The target is a phosphoribosyltransferase domain-containing protein from Nitriliruptoria: MIFTDRREAGRLLADALRGEPAVRGADRVVVLAVPRGGLPVAVEVARALEAPLDVAVSRSLRAPHDPEVSIGSVGADGHVEIDDAAVARLGLVEENLRAEIDERRDLVARRLALYREVLEPLDPTGAVAVVVDDGVASGGTATQACGLARRAGADTVVLAVPVASATAVPRLEQAADRVVVLTSPAEFLAVGQAYQEFPQVDDEAALAVLEQAPADSARG

The starting binder is a nanobody: QVQLQESGGGLVQAGGSLRLSCTTSGFTSSIKRLSWFRQAPGEEREFVGAIRWSGGSTDYADSVKGRFTISRDNAKNTFYLQMNSLKTEDTAVYYCAAPARKGGFGGILKAYWGQGTQVTVSS

The two are predicted to dock like this:
Amino acid sequence: MIFTDRREAGRLLADALRGEPAVRGADRVVVLAVPRGGLPVAVEVARALEAPLDVAVSRSLRAPHDPEVSIGSVGADGHVEIDDAAVARLGLVEENLRAEIDERRDLVARRLALYREVLEPLDPTGAVAVVVDDGVASGGTATQACGLARRAGADTVVLAVPVASATAVPRLEQAADRVVVLTSPAEFLAVGQAYQEFPQVDDEAALAVLEQAPADSARG
Amino acid sequence: QVQLQESGGGLVQAGGSLRLSCTTSGFTSSIKRLSWFRQAPGEEREFVGAIRWSGGSTDYADSVKGRFTISRDNAKNTFYLQMNSLKTEDTAVYYCAAPARKGGFGGILKAYWGQGTQVTVSS
């Protein structure tokens, strides 16, 4: 299955989510977009579910001298998660990591501040949180976003993406209470392979998506 | 009541310049950014650029970066889009928008939009 663009993928994902038992009939549903590429998808989901939208901002902590290795994460809530197994394997102590932690904490705070120019904060306490991205290759970012939702007080975490690597699905199922995926190809090198149109979404494009979205109709 | 009105559009030769104005009224201190968008016939509205109150920082779409500049008059509630080195693909209706804070349970701030001003760039 190849999607025309993120908007089409978001509409199809919303249709699947309407049928999802964890979402259908829930007292309170909220949508949490994984920036940046998840925002065009999540806006369509939030519109269709008539649910409020916020972002789940986090950044991986990268190993010193090996930026491809994740050793933890920092969430917009200020939470720092350390992958103890990776730290032990690399022989690292917290002092080796302090500069990376501080840098990532600052980057996350600055990125969240940008979104707060167009988006009110959302409290997911007691809600079904639908965490949305445009796709999952390895599952690290999705896992971080699900963790953020759960720490923020969501009772149920549903990860919803148009496409996920089949090899990432078991990891996703450990991070979320439910995983909704429209297609799961066996060979998957990049999320863009599932899309005909896959323009880069930088911060300006992400904010513009929110500015152009239809007015949220509060169901309160 | 927040209102936005664009002006300064018109016909210009390729390579030329125009300056658009966005006159604002009813703004409160809670509004923190102003954005410019444009819409060509048969196309979706696209982001052009934005300016923040705090720090005055600006961001631009790649298609206009280096050619367009957003500024504001600190003494007035007026924002400008200076468009230089205009190309025929810049032909569009230009809108300014300001996300306003709405009371509620969290969500996307509703943007106030102007009625737009036509810019036509001839070859």

The site centers on two stretches of the target: Arg116 to Leu122, where a helix runs into a loop, and Glu204 to Ala218, a helix and the tail after it. Both mix acidic and hydrophobic side chains.

Residues are numbered sequentially along each chain, without an antibody scheme. Each variant is compared with the parent sequence, the best design up to that point. Every structure and binding outcome here comes from computation, not experiment.

## Variant 1

Problem: What does S35D do in the binder's CDR1?

Solution: It ranks far worse. Ser35 hydrogen-bonds to target Glu211, whereas the variant has no reliable binding pose. Aspartate probably replaces that bond with repulsion between two acids.

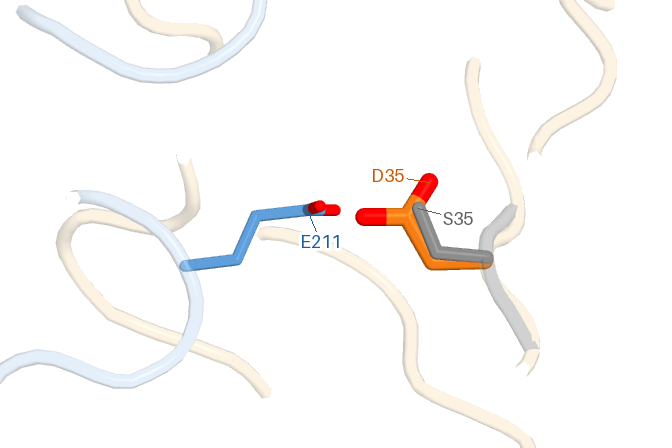
S35D is overlaid on the parent pose near target Glu211, with the old side chain gray, the new one orange and target residues blue. Throughout, dashed lines are the polar contacts of just the one model drawn; a bond that most other predictions lack is treated as absent in the text.

## Variant 2

Problem: How do R52K in CDR2 and P99N in CDR3 fare together?

Solution: They bring a large predicted loss. In the parent sequence, Arg52 forms a salt bridge with target Glu117, and Pro99 rests against target Val118. The variant cannot be placed with confidence, and neither substitution can be blamed alone.

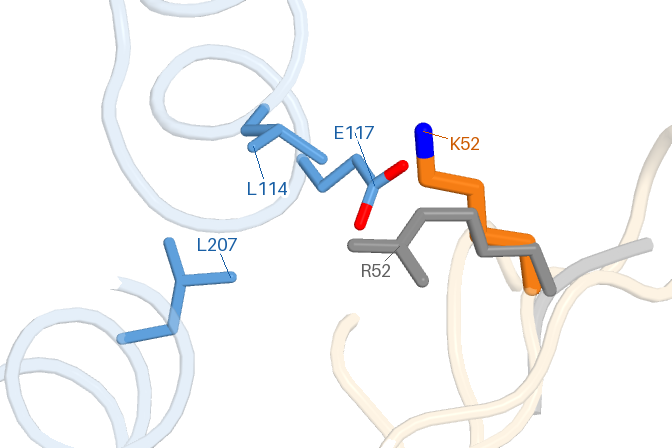
R52K is overlaid on the parent pose near target Leu114, Glu117 and Leu207.

## Variant 3

Problem: What follows from pairing K32R in CDR1 with P99S?

Solution: The pair is predicted to boost binding. Lys32 has no stable contact, but Arg32 lies against target Glu117, hydrogen-bonds to the Arg116 backbone and forms a salt bridge with Glu120. Arginine's broad, charged tip plausibly suits this acidic patch. Ser99 only grazes the target, while binder Arg33 and Leu109 gain packing against target Glu211 and Leu119, respectively. The two effects are not separated here, and both substitutions carry forward.

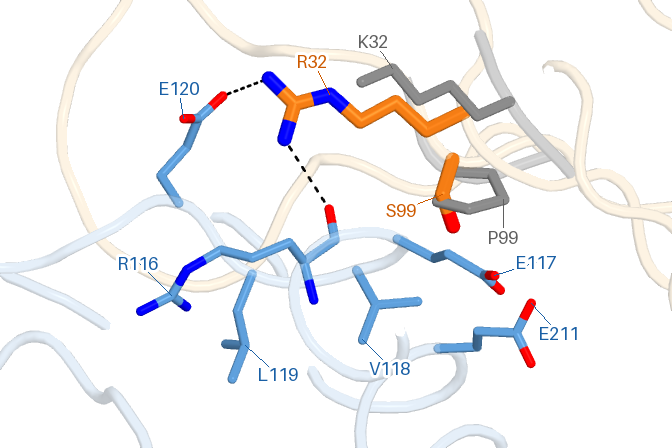
K32R and P99S are shown with target Arg116 through Glu120 and Glu211.

## Variant 4

Problem: What is the effect of D59N in CDR2?

Solution: It is expected to help. Asp59 sits close to the like-charged target Glu204. Asparagine keeps the packing and adds a hydrogen bond, probably relieving repulsion too. Although binder Arg32 loses its bond to the target backbone, D59N joins the parent sequence.

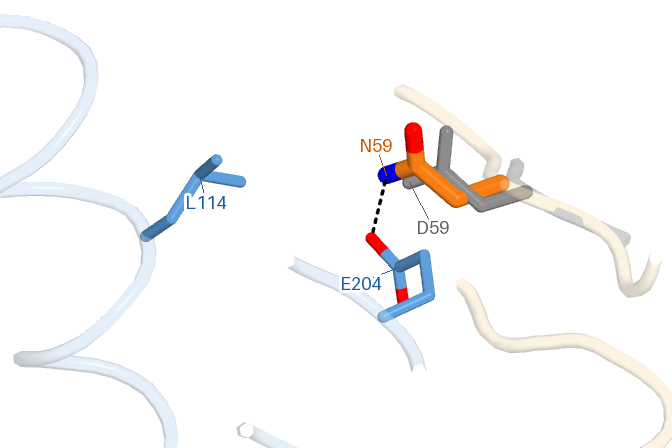
D59N is shown with target Leu114 and Glu204.

## Variant 5

Problem: How does CDR3 respond to G104S with G106E?

Solution: The variant is predicted to bind worse. Neither glycine makes much contact. Ser104 brushes target Arg219, Glu106 forms salt bridges with target Arg28 and Arg219, and binder Arg101 and Ile108 gain contacts. These additions do not explain the loss; the loop may need glycine's flexibility.

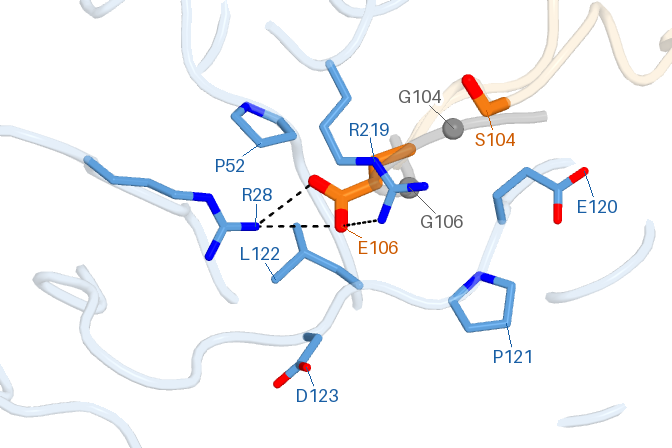
G104S and G106E are shown with target residues including Arg28 and Arg219.

## Variant 6

Problem: What happens with G106W and K110L in CDR3?

Solution: They are predicted to diminish binding sharply. Gly106 skims the target's Glu120 to Leu122 loop, and Lys110 just reaches target Ala215. No dependable pose emerges for the variant. Tryptophan's bulk, the loss of lysine or both could be responsible.

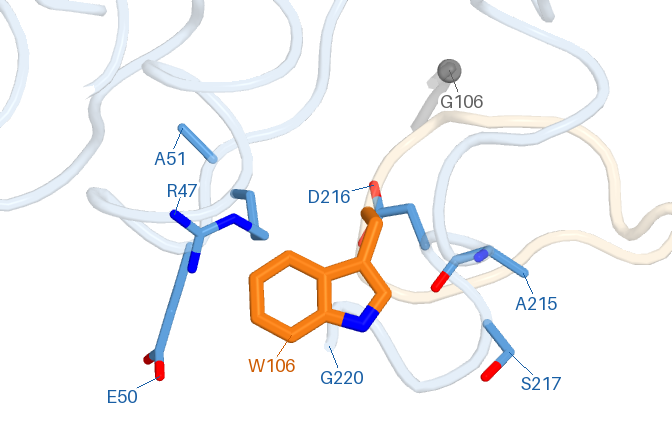
G106W is overlaid on the parent pose near target residues including Ala215 and Asp216.

## Variant 7

Problem: Where does S35R combined with S99G rank?

Solution: It ranks far worse. Ser35 bonds to target Glu211 and Ser99 lightly touches the same residue, but the variant's placement is uncertain. Arginine may be too large despite its complementary charge, though glycine could also unsettle CDR3.

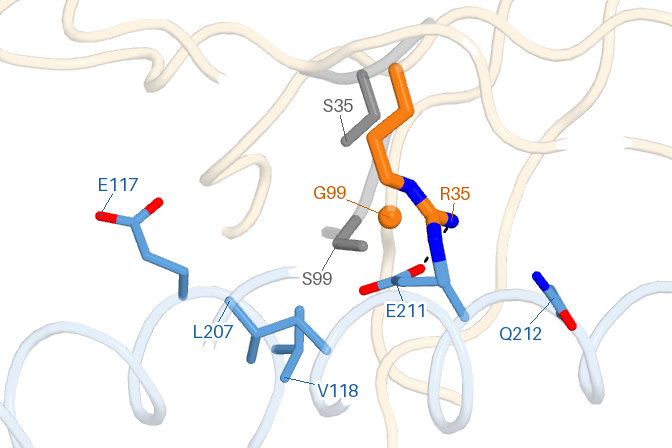
S35R and S99G are shown with target Glu117, Val118, Leu207, Glu211 and Gln212.

## Variant 8

Problem: What does G106S do by itself?

Solution: It is expected to hurt. Gly106's glancing contacts disappear, although binder Arg101 gains a salt bridge with target Glu120. The contacts give no clear cause, but a backbone shape that favors glycine would also fit the glutamate and tryptophan variants.

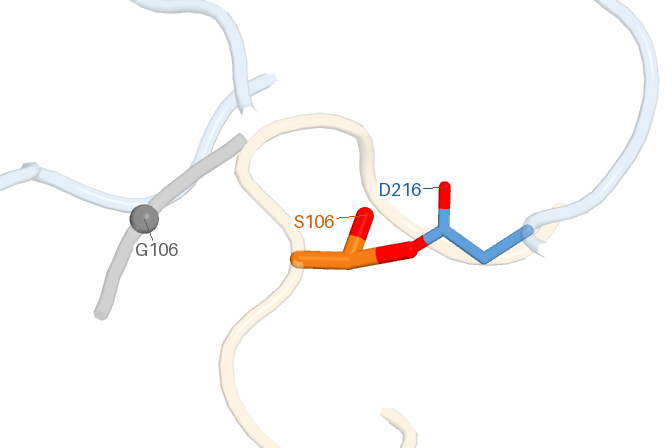
G106S is shown near target Asp216, with the parent overlaid on the variant's pose.

## Variant 9

Problem: What comes of R32N in CDR1 plus I108F in CDR3?

Solution: The result is a large predicted loss. In the parent sequence, Arg32 leans on target Glu117, and Ile108 nestles among target Leu53, Leu119 and Leu210. The variant lacks a trustworthy pose. Phenylalanine may fit that leucine cluster poorly, or asparagine may lack arginine's reach and charge.

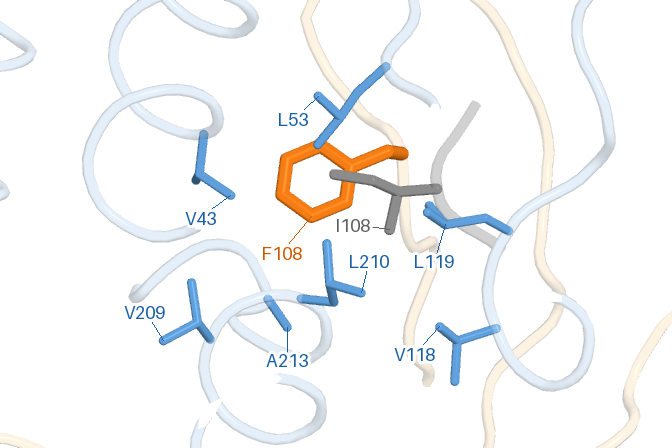
I108F is shown with target residues including Leu53, Leu119 and Leu210.

## Variant 10

Problem: How do G107F and L109F affect the design?

Solution: Together they are expected to hurt greatly. These CDR3 positions make backbone-to-backbone hydrogen bonds, Gly107 with target Glu120 and Leu109 with target Val118. Leu109 also packs along target Val118 to Glu120. No convincing pose remains, perhaps because one or both rings keep the backbones apart.

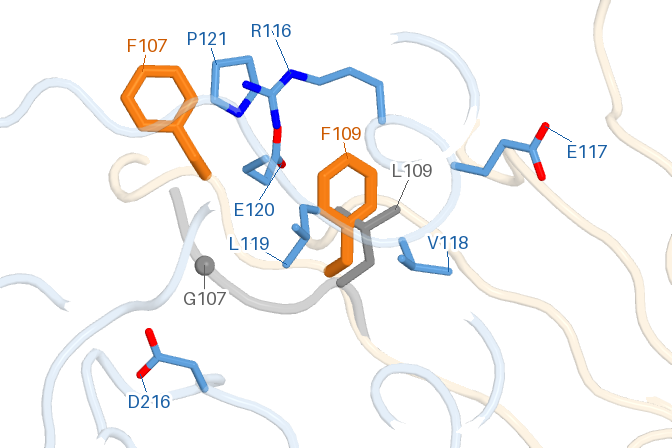
G107F and L109F are overlaid on the parent pose beside target Arg116 through Pro121.

## Variant 11

Problem: What does R33H change in CDR1?

Solution: The variant is predicted to bind far worse. Arg33 lies against target Leu207 and forms salt bridges with Glu117, Glu204 and Glu211, linking both stretches of the site. Histidine, shorter and mostly neutral, probably cannot do this, and the variant has no reliable placement.

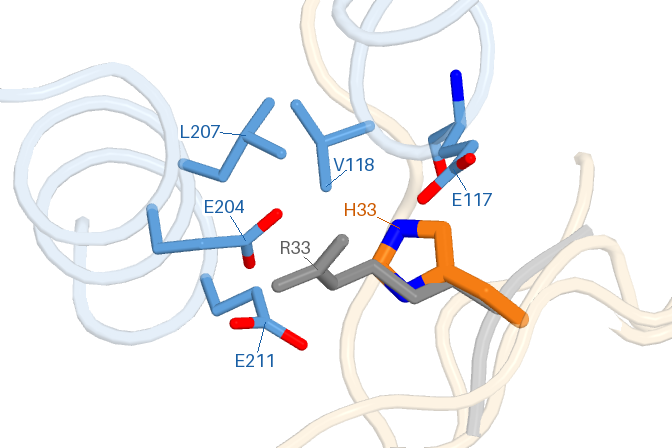
R33H is overlaid on the parent pose among target Glu117, Val118, Glu204, Leu207 and Glu211.

## Variant 12

Problem: What happens when S99P restores the starting residue?

Solution: It ranks worse. Both residues only graze target Glu117, Val118 and Glu211, and binder Ile108 gains packing against target Ala215, so contacts do not explain the result. This single substitution shows that serine is favored over proline here, possibly through the shape of CDR3.

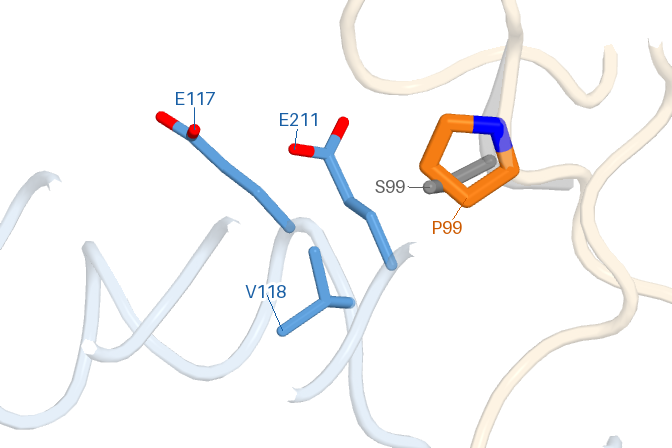
S99P is shown with target Glu117, Val118 and Glu211.

## Variant 13

Problem: How does S35Q compare with the parent sequence?

Solution: It is predicted to diminish binding greatly. Serine's hydrogen bond to target Glu211 gives way to an uncertain pose. Acidic, basic and neutral replacements all accompany large losses, suggesting that this position needs serine's small size and hydroxyl.

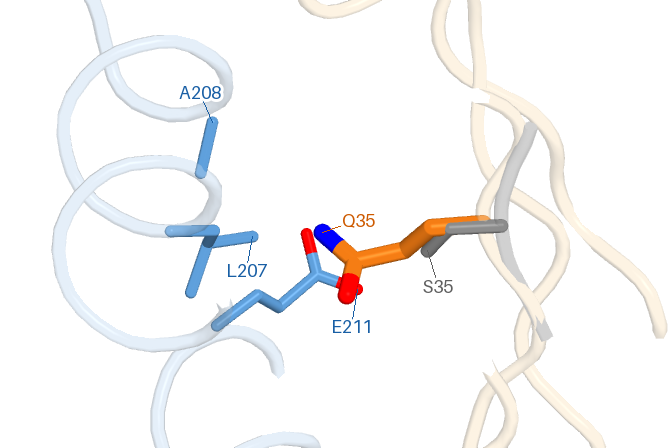
S35Q is overlaid on the parent pose near target Leu207, Ala208 and Glu211.

## Variant 14

Problem: What is the effect of K110V alone?

Solution: It produces a large predicted loss. Lys110's faint contact with target Ala215 does not explain why the variant cannot be placed reliably. Since the leucine variant also ranks far worse, CDR3 may need a polar or charged residue here.

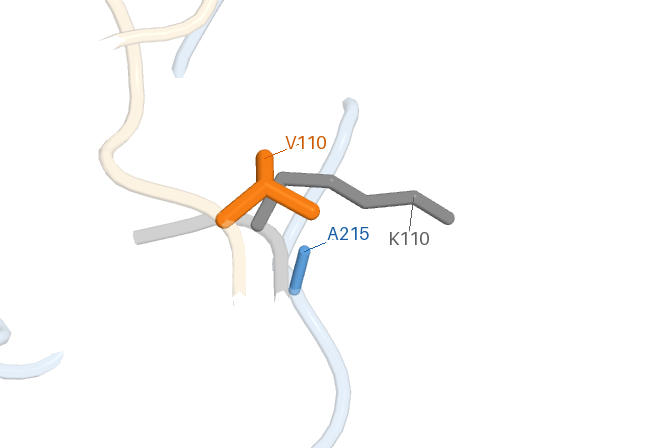
K110V is shown with target Ala215.

## Variant 15

Problem: How does R52G fare in CDR2?

Solution: It is a predicted gain. Arg52's salt bridge with target Glu117 disappears, leaving only a light touch, and binder Arg33 loses packing against target Glu211. However, binder Arg32 regains its bond to the target Arg116 backbone, and both Arg32 and Arg101 gain salt bridges with target Glu120. Removing a long side chain may let the loops settle better. R52G carries forward.

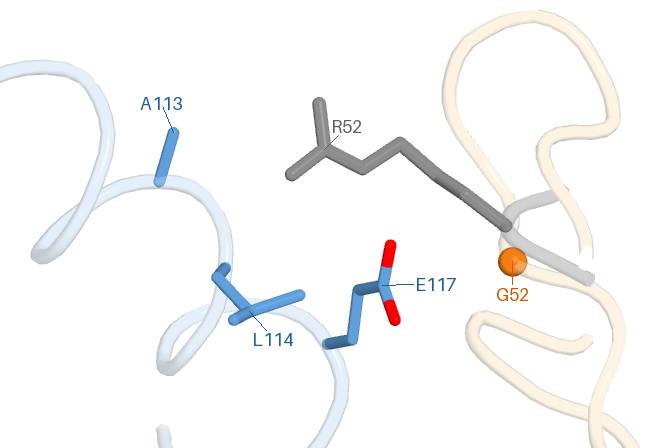
R52G is shown with target Ala113, Leu114 and Glu117.

## Variant 16

Problem: What do R32H in CDR1 and K102N in CDR3 do together?

Solution: The pair ranks worse. His32 keeps arginine's contacts with target Arg116 and Glu117 but lacks the salt bridge with Glu120. Asn102 loses lysine's slight contact with target Ala218. Reduced positive charge at either position is a plausible cause.

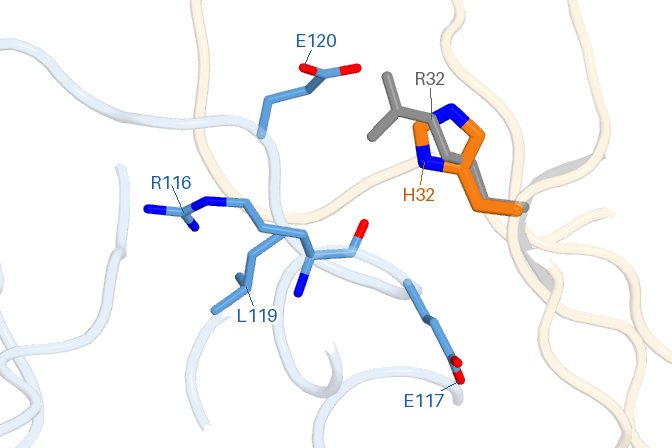
R32H is shown with target Arg116, Glu117, Leu119 and Glu120.

## What the target wants

The best design carries K32R, R52G, D59N and P99S: QVQLQESGGGLVQAGGSLRLSCTTSGFTSSIRRLSWFRQAPGEEREFVGAIGWSGGSTNYADSVKGRFTISRDNAKNTFYLQMNSLKTEDTAVYYCAASARKGGFGGILKAYWGQGTQVTVSS

It ranks far better than the start, and its predicted interface is moderately confident.

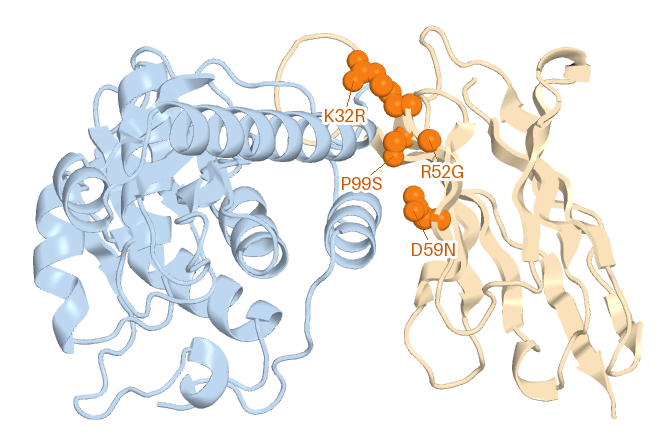
The final complex shows the target in pale blue, the binder in pale orange and the side chains that differ from the start as orange spheres.

The predictions favor binder arginines at 32, 33 and 101, facing target Glu117, Glu120 and Glu211. They also favor a small hydrogen-bond donor, Ser35, at target Glu211 and a neutral Asn59 beside target Glu204.

In CDR3, Gly107 and Leu109 pair with the target backbone, while aliphatic Ile108 and Leu109 cover hydrophobic side chains. Framework Phe37, Phe47 and Trp113 rest on the target's Glu204 to Gln212 helix, though no variant tests them.

The predictions prefer Gly52, Ser99, Gly106 and Lys110 despite their sparse contacts, so more contacts need not mean a better design. They argue against acids beside the target's glutamates, histidine at 33, larger residues at 35 or 106, hydrophobic residues at 110 and, judging only from paired substitutions, aromatic rings at 107 to 109.